The site on this methyltransferase from Coniochaeta is largely helical and crowded with aromatic rings. The chemical problem is to fit a 69-residue minibinder around those bulky, oily shapes while keeping it folded. Every structure and binding change here is computed, and none is measured.

Target sequence: MTVTDTAPGAAVYSPFFLRWVYDAWVLNISNSYAWCCSAAKQRAFYSRNLASARGKDPFRLCDIGVATGYYLEHAPIPEGSEVTVVDLNTNSLDAASERLLAAHPGVTANKVHGDFLEPDAKSELAITQARLGGDKFDAISCMFLLHCVPGPPARKAQGLQRLAPLLKDDGVLFGTTILGKGVQHNFFGNFLMTAYNKAGSFQNWDDDAESIVQPLRESFADVKFEVVGTVLLFEARKPKTR

Starting binder: FSKEFEKQFKEYFDRILGAKSAEEAIEVLEEAIAYINEYAEENPDEDKDLLEAVIEFLRLFSDSLIRHQ

Folding the sequences together gives this model.
């Protein structure tokens, strides 16, 4: 193995892996049989974390790493809500925004080109309150995001911690990710993990639940998590003011 | 699943990832599907739902490669 092989085979797999990931049928099979955490379970998890929407006028939701907008489409988003979608991929922003508005014609959709891992608040790609419209959010979601971003789990956790100031006092940060450490993948999961990590679509071999969750306890007073199959589901409430 | 199955599946997987064209990948996918079907018939006590899901996944993968051409 050479040290210079940073994206081996990416040209052969990236176009059809991208199409494949957007195929809802393929995604449902992967969730149920590779990761052993069904899309239905994750939709229920998403819906549960929007419970604070009652009484909000408007409800403000930020979805980071929106991909295809699948969870937004199926979520119980109240009429009149303001929904901000954030992704590095502008095609994903366009597609997810269209899908959101088709399912929820009464919401306002805002698209933001942003990098979850950008630490410099002055960068054009930083995810800051000013770039997200100036107001804080009732909910921020990071569904199936962390396994797709580069770096060790500590860097990913720091990205999550930077979101704490963007939340209202009663807001929630929640999300899911596929783990590579501290879980046992079946043969199908191992196949997809290897394929997606080789293609550069995943970088999660070192991701374990504690490495992601423990740093969140520094930024939130109420952090809960669960591992279902190979998937971490986390929720963080009561952001600390620092 | 048996060690033999997991080794053979890994060998198919390596050939798929090492494919230099969509045609080569499709051919290996079809070989893998045939192998898994045969394994399922020879091992009725194995988790058939998982094996069938993998076959369906590989078939969708193959169909996607065909459409992408």
């Amino acid at each position: 193995m050479t040290v210079t092989d940073t994206a081996p085979g990416a040209a052969v797999y990236s176009p059809f892996f991208l199409r494949w990931v957007y195929d809802a049928w393929v995604l449902n099979i992967s969730n149920s049989y590779a990761w052993c955490c069904s899309a239905a379970k994750q939709r229920a998890f998403y819906s549960r974390n929007l419970a604070s929407a009652r009484g909000k006028d408007p409800f403000r939701l930020c979805d980071i790493g929106v991909a295809t907008g699948y969870y937004l489409e199926h979520a119980p988003i109240p009429e009149g809500s303001e929904v901000t979608v954030v992704d590095l991929n502008t095609n994903s922003l366009d597609a997810a925004s269209e899908r959101l508005l088709a399912a929820h014609p009464g919401v306002t959709a805002n698209k933001v080109h942003g990098d979850f891992l950008e630490p410099d608040a002055k960068s054009e790609l930083a995810i800051t309150q000013a770039r997200l419209g100036g107001d804080k959010f009732d909910a921020i979601s990071c569904m199936f995001l962390l396994h797709c971003v580069p770096g060790p789990p500590a860097r990913k956790a720091q990205g999550l911690q930077r979101l704490a100031p963007l939340l209202k006092d009663d807001g929630v940060l929640f999300g899911t990710t596929i783990l590579g450490k501290g879980v046992q993948h079946n043969f199908f999961g191992n196949f997809l993990m290897t394929a997606y990590n080789k293609a550069g679509s995943f970088q999660n071999w070192d991701d374990d639940a504690e490495s992601i969750v423990q740093p969140l306890r520094e930024s939130f007073a109420d952090v809960k998590f669960e591992v279902v199959g190979t998937v971490l589901l986390f929720e963080a409430r009561k952001p600390k003011t620092r | 699943f048996s060690k033999e199955f997991e080794k053979q599946f890994k060998e198919y997987f390596d050939r798929i990832l090492g494919a230099k064209s969509a045609e080569e990948a499709i051919e290996v996918l079809e070989e893998a599907i045939a192998y898994i079907n045969e394994y399922a018939e020879e091992n009725p006590d194995e988790d058939k739902d998982l094996l069938e899901a993998v076959i369906e996944f590989l078939r969708l993968f193959s169909d996607s490669l065909i459409r992408h051409q």

Each variant is built on the working design, the best so far, and compared with it. Edited residues belong to the binder, and the partners they touch belong to the target.

## Variant 1

The edit p.Leu50Gln replaces a third-helix leucine resting on target Tyr33, Phe187 and Phe188. With it applied, predicted binding is reduced. No reliable pose emerges, perhaps because a polar amide suits this aromatic cluster poorly.

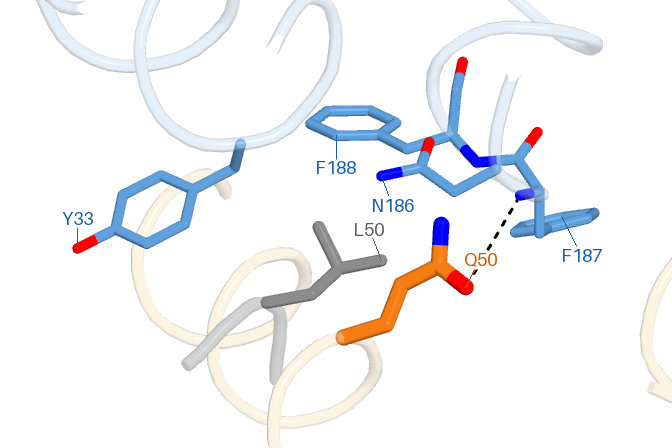
p.Leu50Gln near target Tyr33, Phe187 and Phe188, with the old side chain gray, the new one orange and the target's residues blue. In every panel, a dashed line is a polar contact in that particular model; a bond that most other predictions lack is treated as absent in the text.

## Variant 2

Here p.Phe13Met changes a first-helix ring against target Phe191, Thr194 and Ala195, and p.Ala53Leu enlarges a third-helix contact with Tyr33. The modelled effect on binding is detrimental. Placement becomes uncertain, and either edit could be responsible.

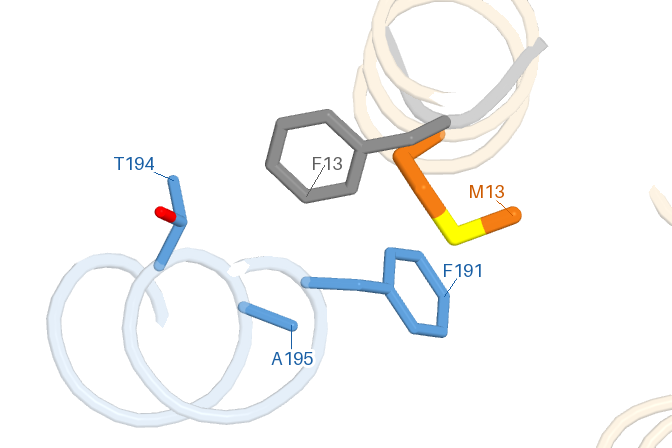
p.Phe13Met by target Phe191, Thr194 and Ala195, overlaid on the earlier pose.

## Variant 3

On the third helix, p.Phe57Ala removes a ring touching target Trp20, Val26, Ile29, Phe188 and Leu192, while p.Phe61Tyr adds a hydroxyl to one touching Phe16 and Trp20. The predicted interaction suffers, with no dependable pose. A cavity at position 57 is a plausible cause, though untested alone.

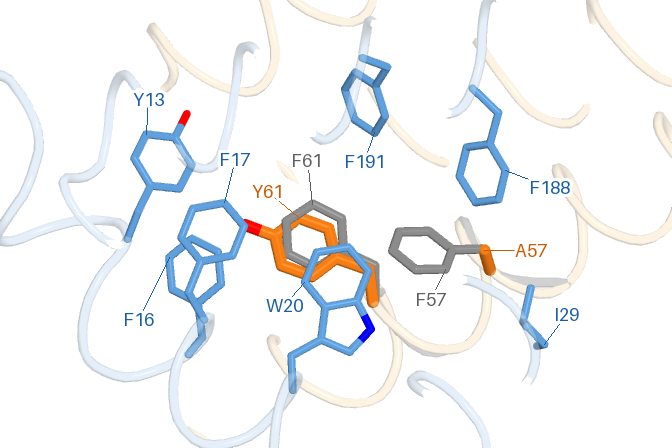
p.Phe57Ala and p.Phe61Tyr among target Phe16, Trp20, Ile29 and Phe188, overlaid on the earlier pose.

## Variant 4

The edit p.Phe5Val shrinks a first-helix contact with target Phe187, and p.Asp49Ser alters a residue grazing Tyr33. Computed affinity turns out lower. The binder finds no clear seat, possibly for want of the ring contact.

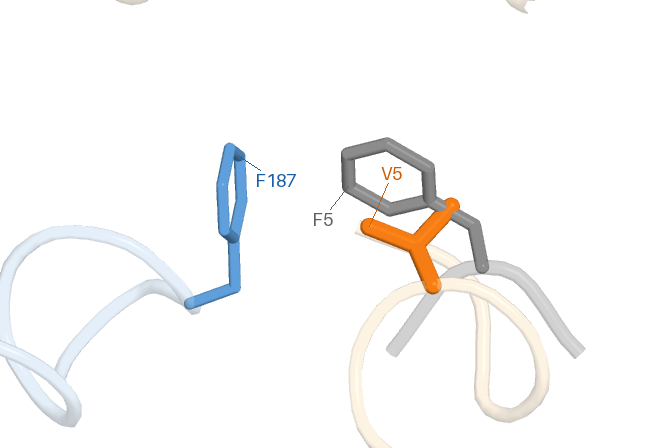
p.Phe5Val beside target Phe187, overlaid on the earlier pose.

## Variant 5

This variant pairs p.Leu17Glu with p.Val54Asn. Leu17 leans on target Tyr13 and hydrogen-bonds to it through the backbone, while Val54 meets Phe187 and Phe188. With both applied, binding presumably weakens in the model. The pose is unresolved, and burying either polar group could be costly.

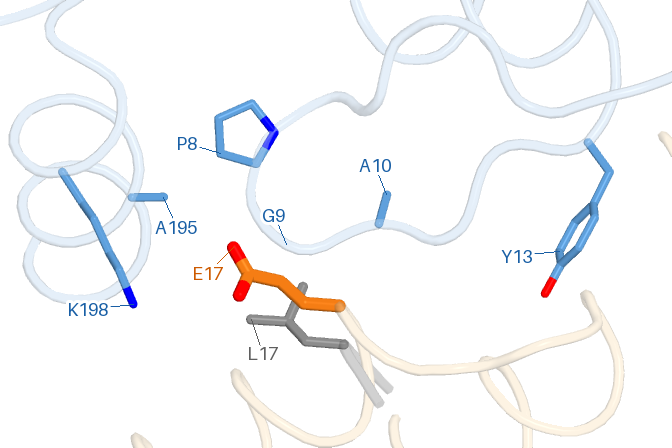
p.Leu17Glu near target Tyr13, Ala195 and Lys198.

## Variant 6

The edit p.Ala19Phe enlarges a loop residue brushing target Val12 and Tyr13, and p.Leu50Val shortens the contact with Tyr33, Phe187 and Phe188. The predicted effect is unfavorable, leaving no trustworthy pose. Like glutamine, valine may fail to reproduce leucine's fit, although the loop edit clouds that inference.

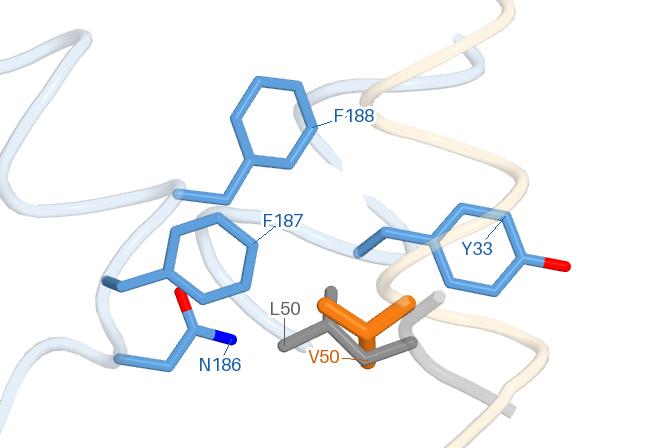
p.Leu50Val near target Tyr33, Phe187 and Phe188.

## Variant 7

Rings enter the third helix through p.Ala53Phe, at the contact with target Tyr33, and p.Leu65Tyr, at the contact with Phe16. The modelled interaction is weakened. Docking is uncertain, and crowding at either position is conceivable.

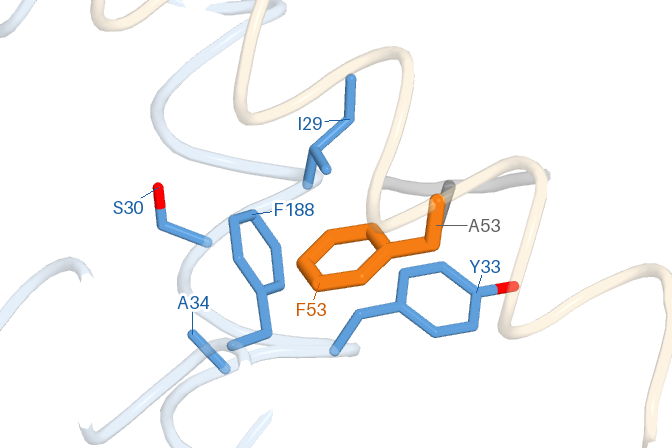
p.Ala53Phe near target Ile29, Tyr33 and Phe188, overlaid on the earlier pose.

## Variant 8

Here p.Ala53Ser adds a hydroxyl beside target Tyr33, and p.Phe61Val removes the ring against Phe16 and Trp20. Expected affinity comes out lower, without a settled pose. Alanine may suit position 53 by being both small and nonpolar, but each replacement has come with a second edit.

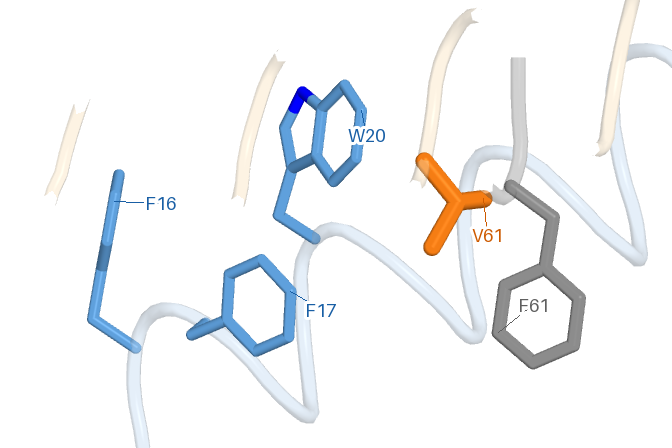
p.Phe61Val near target Phe16, Phe17 and Trp20.

## Variant 9

The edit p.Phe13Lys puts a charged side chain where a ring meets target Phe191, Thr194 and Ala195. With it applied, predicted binding is enhanced, and this becomes the working design.

Lys13 keeps the Phe191 and Thr194 contacts. Binder Leu17 gains those same partners and Leu60 gains Trp20, while binder Phe61 and Leu65 leave target Phe16. Lysine's carbon chain can plausibly pack while its amine stays near water. The methionine of variant 2 lacks that polar tip, but its companion edit prevents a clean comparison.

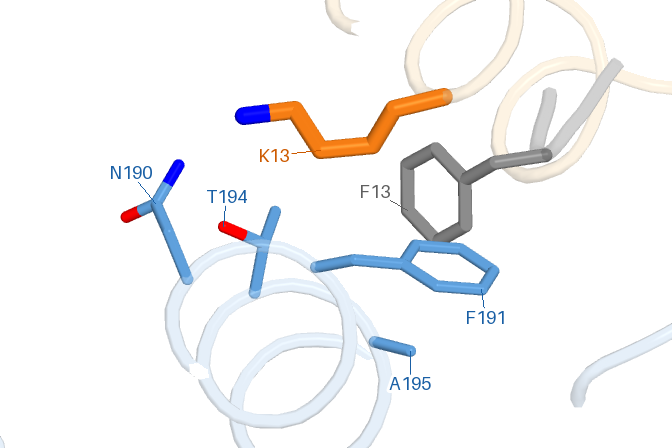
p.Phe13Lys beside target Asn190, Phe191, Thr194 and Ala195.

## Variant 10

The edit p.Phe9His changes a first-helix ring lying on target Phe187 and Phe191, and p.Ser64Gly changes a third-helix residue with no lasting partner. The computed effect is strongly detrimental, and no credible pose remains. Histidine's polarity could spoil the packing, or glycine could loosen the helix.

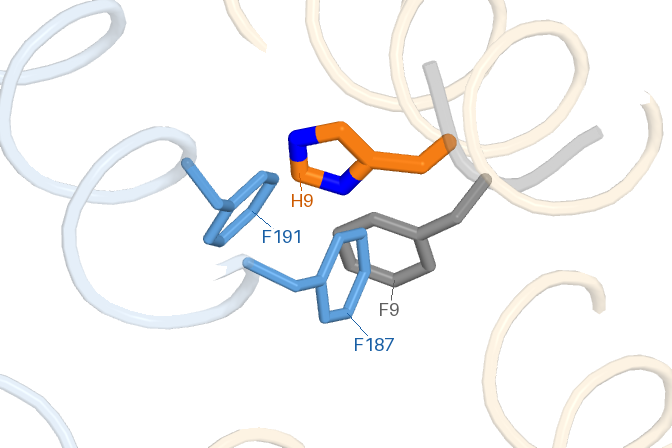
p.Phe9His near target Phe187 and Phe191.

## Variant 11

Here p.Phe1Met alters the terminal contact with target Phe187, and p.Phe61Tyr alters a ring now resting on target Phe17. The predicted interaction benefits greatly, and both edits join the working design.

Met1 still touches Phe187, Tyr61 has no persistent partner, and binder Asp49 settles against Tyr33. These contacts do not explain so large a gain, and neither edit can claim it alone. Tyrosine's acceptability here does point toward p.Phe57Ala as the trouble in variant 3.

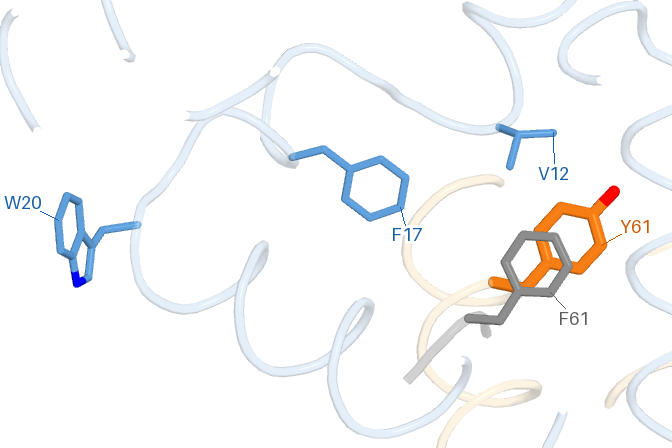
p.Phe61Tyr near target Val12, Phe17 and Trp20.

## Variant 12

On the third helix, p.Asp49Leu replaces the acid against target Tyr33, and p.Leu58Ile moves the branch point of a side chain touching Phe191. Modelled affinity turns out far lower. The binder adopts a different pose, with Leu49 lacking a steady partner and Ile58 touching Trp25 and Phe191. Either edit may upset the original fit.

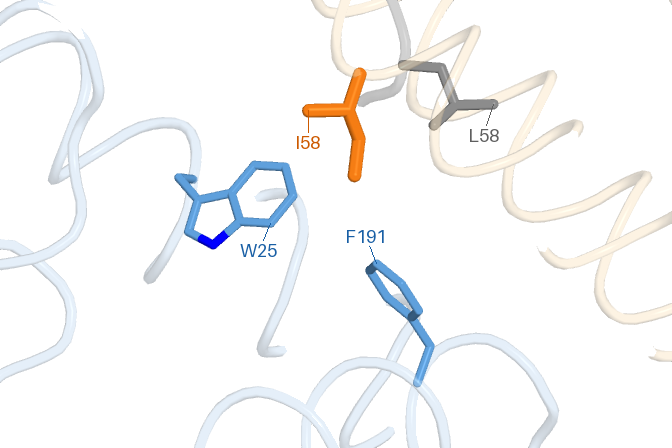
p.Leu58Ile beside target Trp25 and Phe191.

## Variant 13

The edit p.Glu38Lys reverses a second-helix charge that makes no regular target contact. With it applied, predicted binding is roughly maintained, and the edit is not kept. Lys38 also stays clear of the target, which probably explains the indifference, although binder Leu58 loses its Phe191 contact.

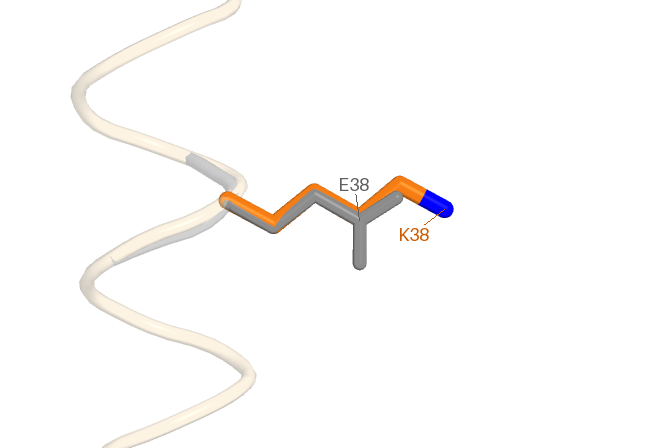
p.Glu38Lys, with the old binder overlaid on the new pose and no target residue close enough to draw.

## Variant 14

The edits p.Glu6Asn and p.Lys10Glu change first-helix residues without stable target partners. The computed effect is about neutral, so the working design stands. Asn6 skims Phe187, Glu10 stays free, and binder Phe57 picks up Phe191. Both edited positions seem peripheral.

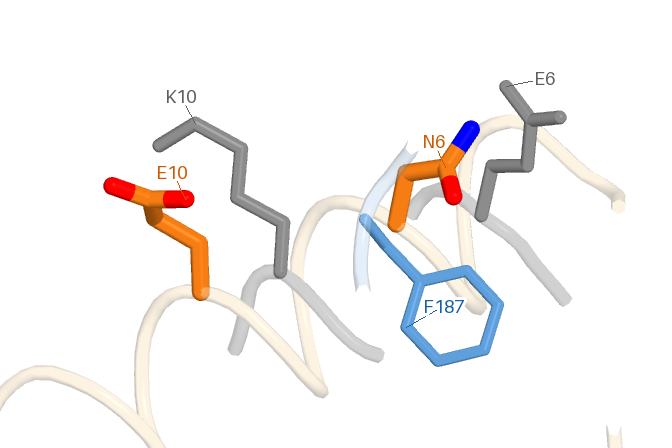
p.Glu6Asn and p.Lys10Glu, with target Phe187.

## Variant 15

Here p.Val54Ala trims the contact with target Phe187 and Phe188, and p.Leu60Glu charges a position lightly touching target Ile29. The predicted interaction suffers severely, and the pose is indeterminate. Lost packing or an acid near oily side chains could be to blame.

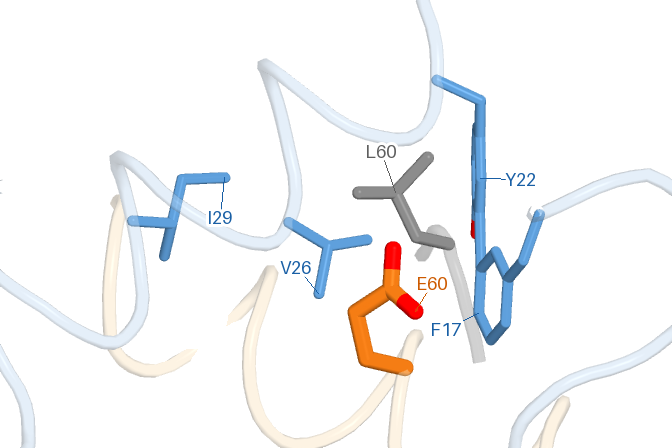
p.Leu60Glu near target Phe17, Val26 and Ile29, overlaid on the earlier pose.

## Variant 16

This variant combines p.Leu29Ile, at a second-helix position with no consistent target contact, with p.Val54Ala against target Phe187 and Phe188. Expected affinity turns out higher, and both edits enter the working design.

Ala54 keeps both partners, and binder Ile29 stays off the interface. Binder Lys13 gains a hydrogen bond to Thr194, Leu50 reaches Asn186, and Leu51 reaches Phe187. Alanine may let the helix sit closer, though the edits are not separated. Its tolerance here implicates p.Leu60Glu in variant 15.

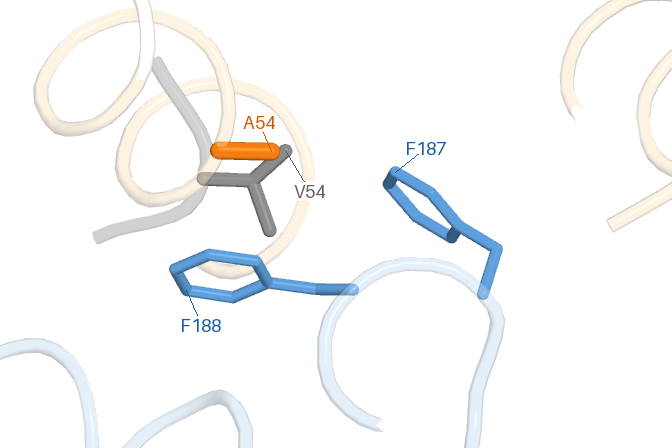
p.Val54Ala against target Phe187 and Phe188.

## Variant 17

The edit p.Phe57Leu replaces the ring among target Val26, Phe188, Phe191 and Leu192, and p.Leu65Val shortens a residue now without a steady partner. With both applied, predicted binding is sharply reduced and no convincing pose appears. As with alanine, leucine may underfill position 57, though valine could also weaken the helix.

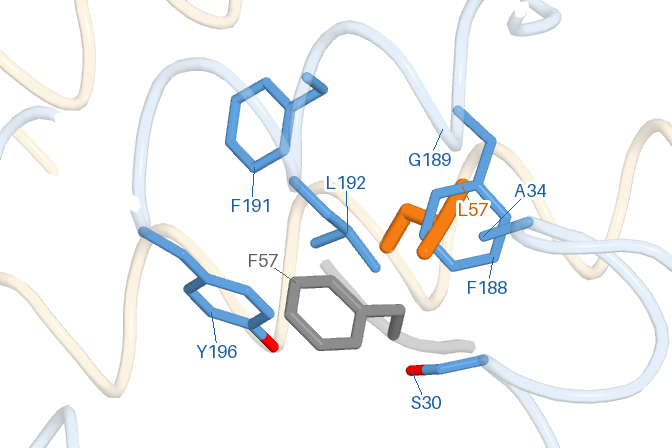
p.Phe57Leu near target Phe188, Phe191 and Leu192, overlaid on the earlier pose.

## What the target wants

Variant 16 is the best design overall, carrying p.Phe1Met, p.Phe13Lys, p.Leu29Ile, p.Val54Ala and p.Phe61Tyr. It is predicted to bind far better than the start, with a confidently modelled interface.

Final binder: MSKEFEKQFKEYKDRILGAKSAEEAIEVIEEAIAYINEYAEENPDEDKDLLEAAIEFLRLYSDSLIRHQ

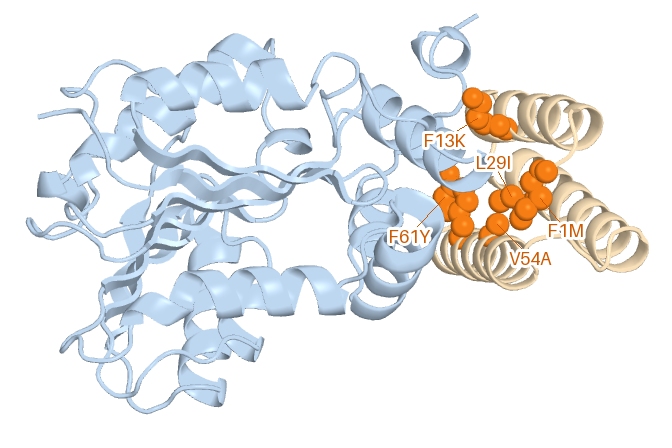
The final complex, with the target pale blue, the binder pale orange and side chains that differ from the start as orange spheres.

The predictions favor hydrophobic cover for target Phe187, Phe188 and Phe191, supplied by the binder's first and third helices. They favor rings at binder positions 5, 9 and 57, leucine at 17, 50 and 58, and small alanines at 53 and 54. Binder position 13 suits lysine, which in the final model packs on Phe191 and hydrogen-bonds to Asn190 and Thr194. Around these, binder Met1 meets Phe187, Asp49 meets Tyr33, Leu60 meets Trp20, and Tyr61 meets Phe17.

The predictions discourage polar side chains at binder positions 9, 50, 54 and 60, smaller ones at 57, and added bulk at 53. Only the preferences at 13 and 50 rest on single edits, so the others are more tentative.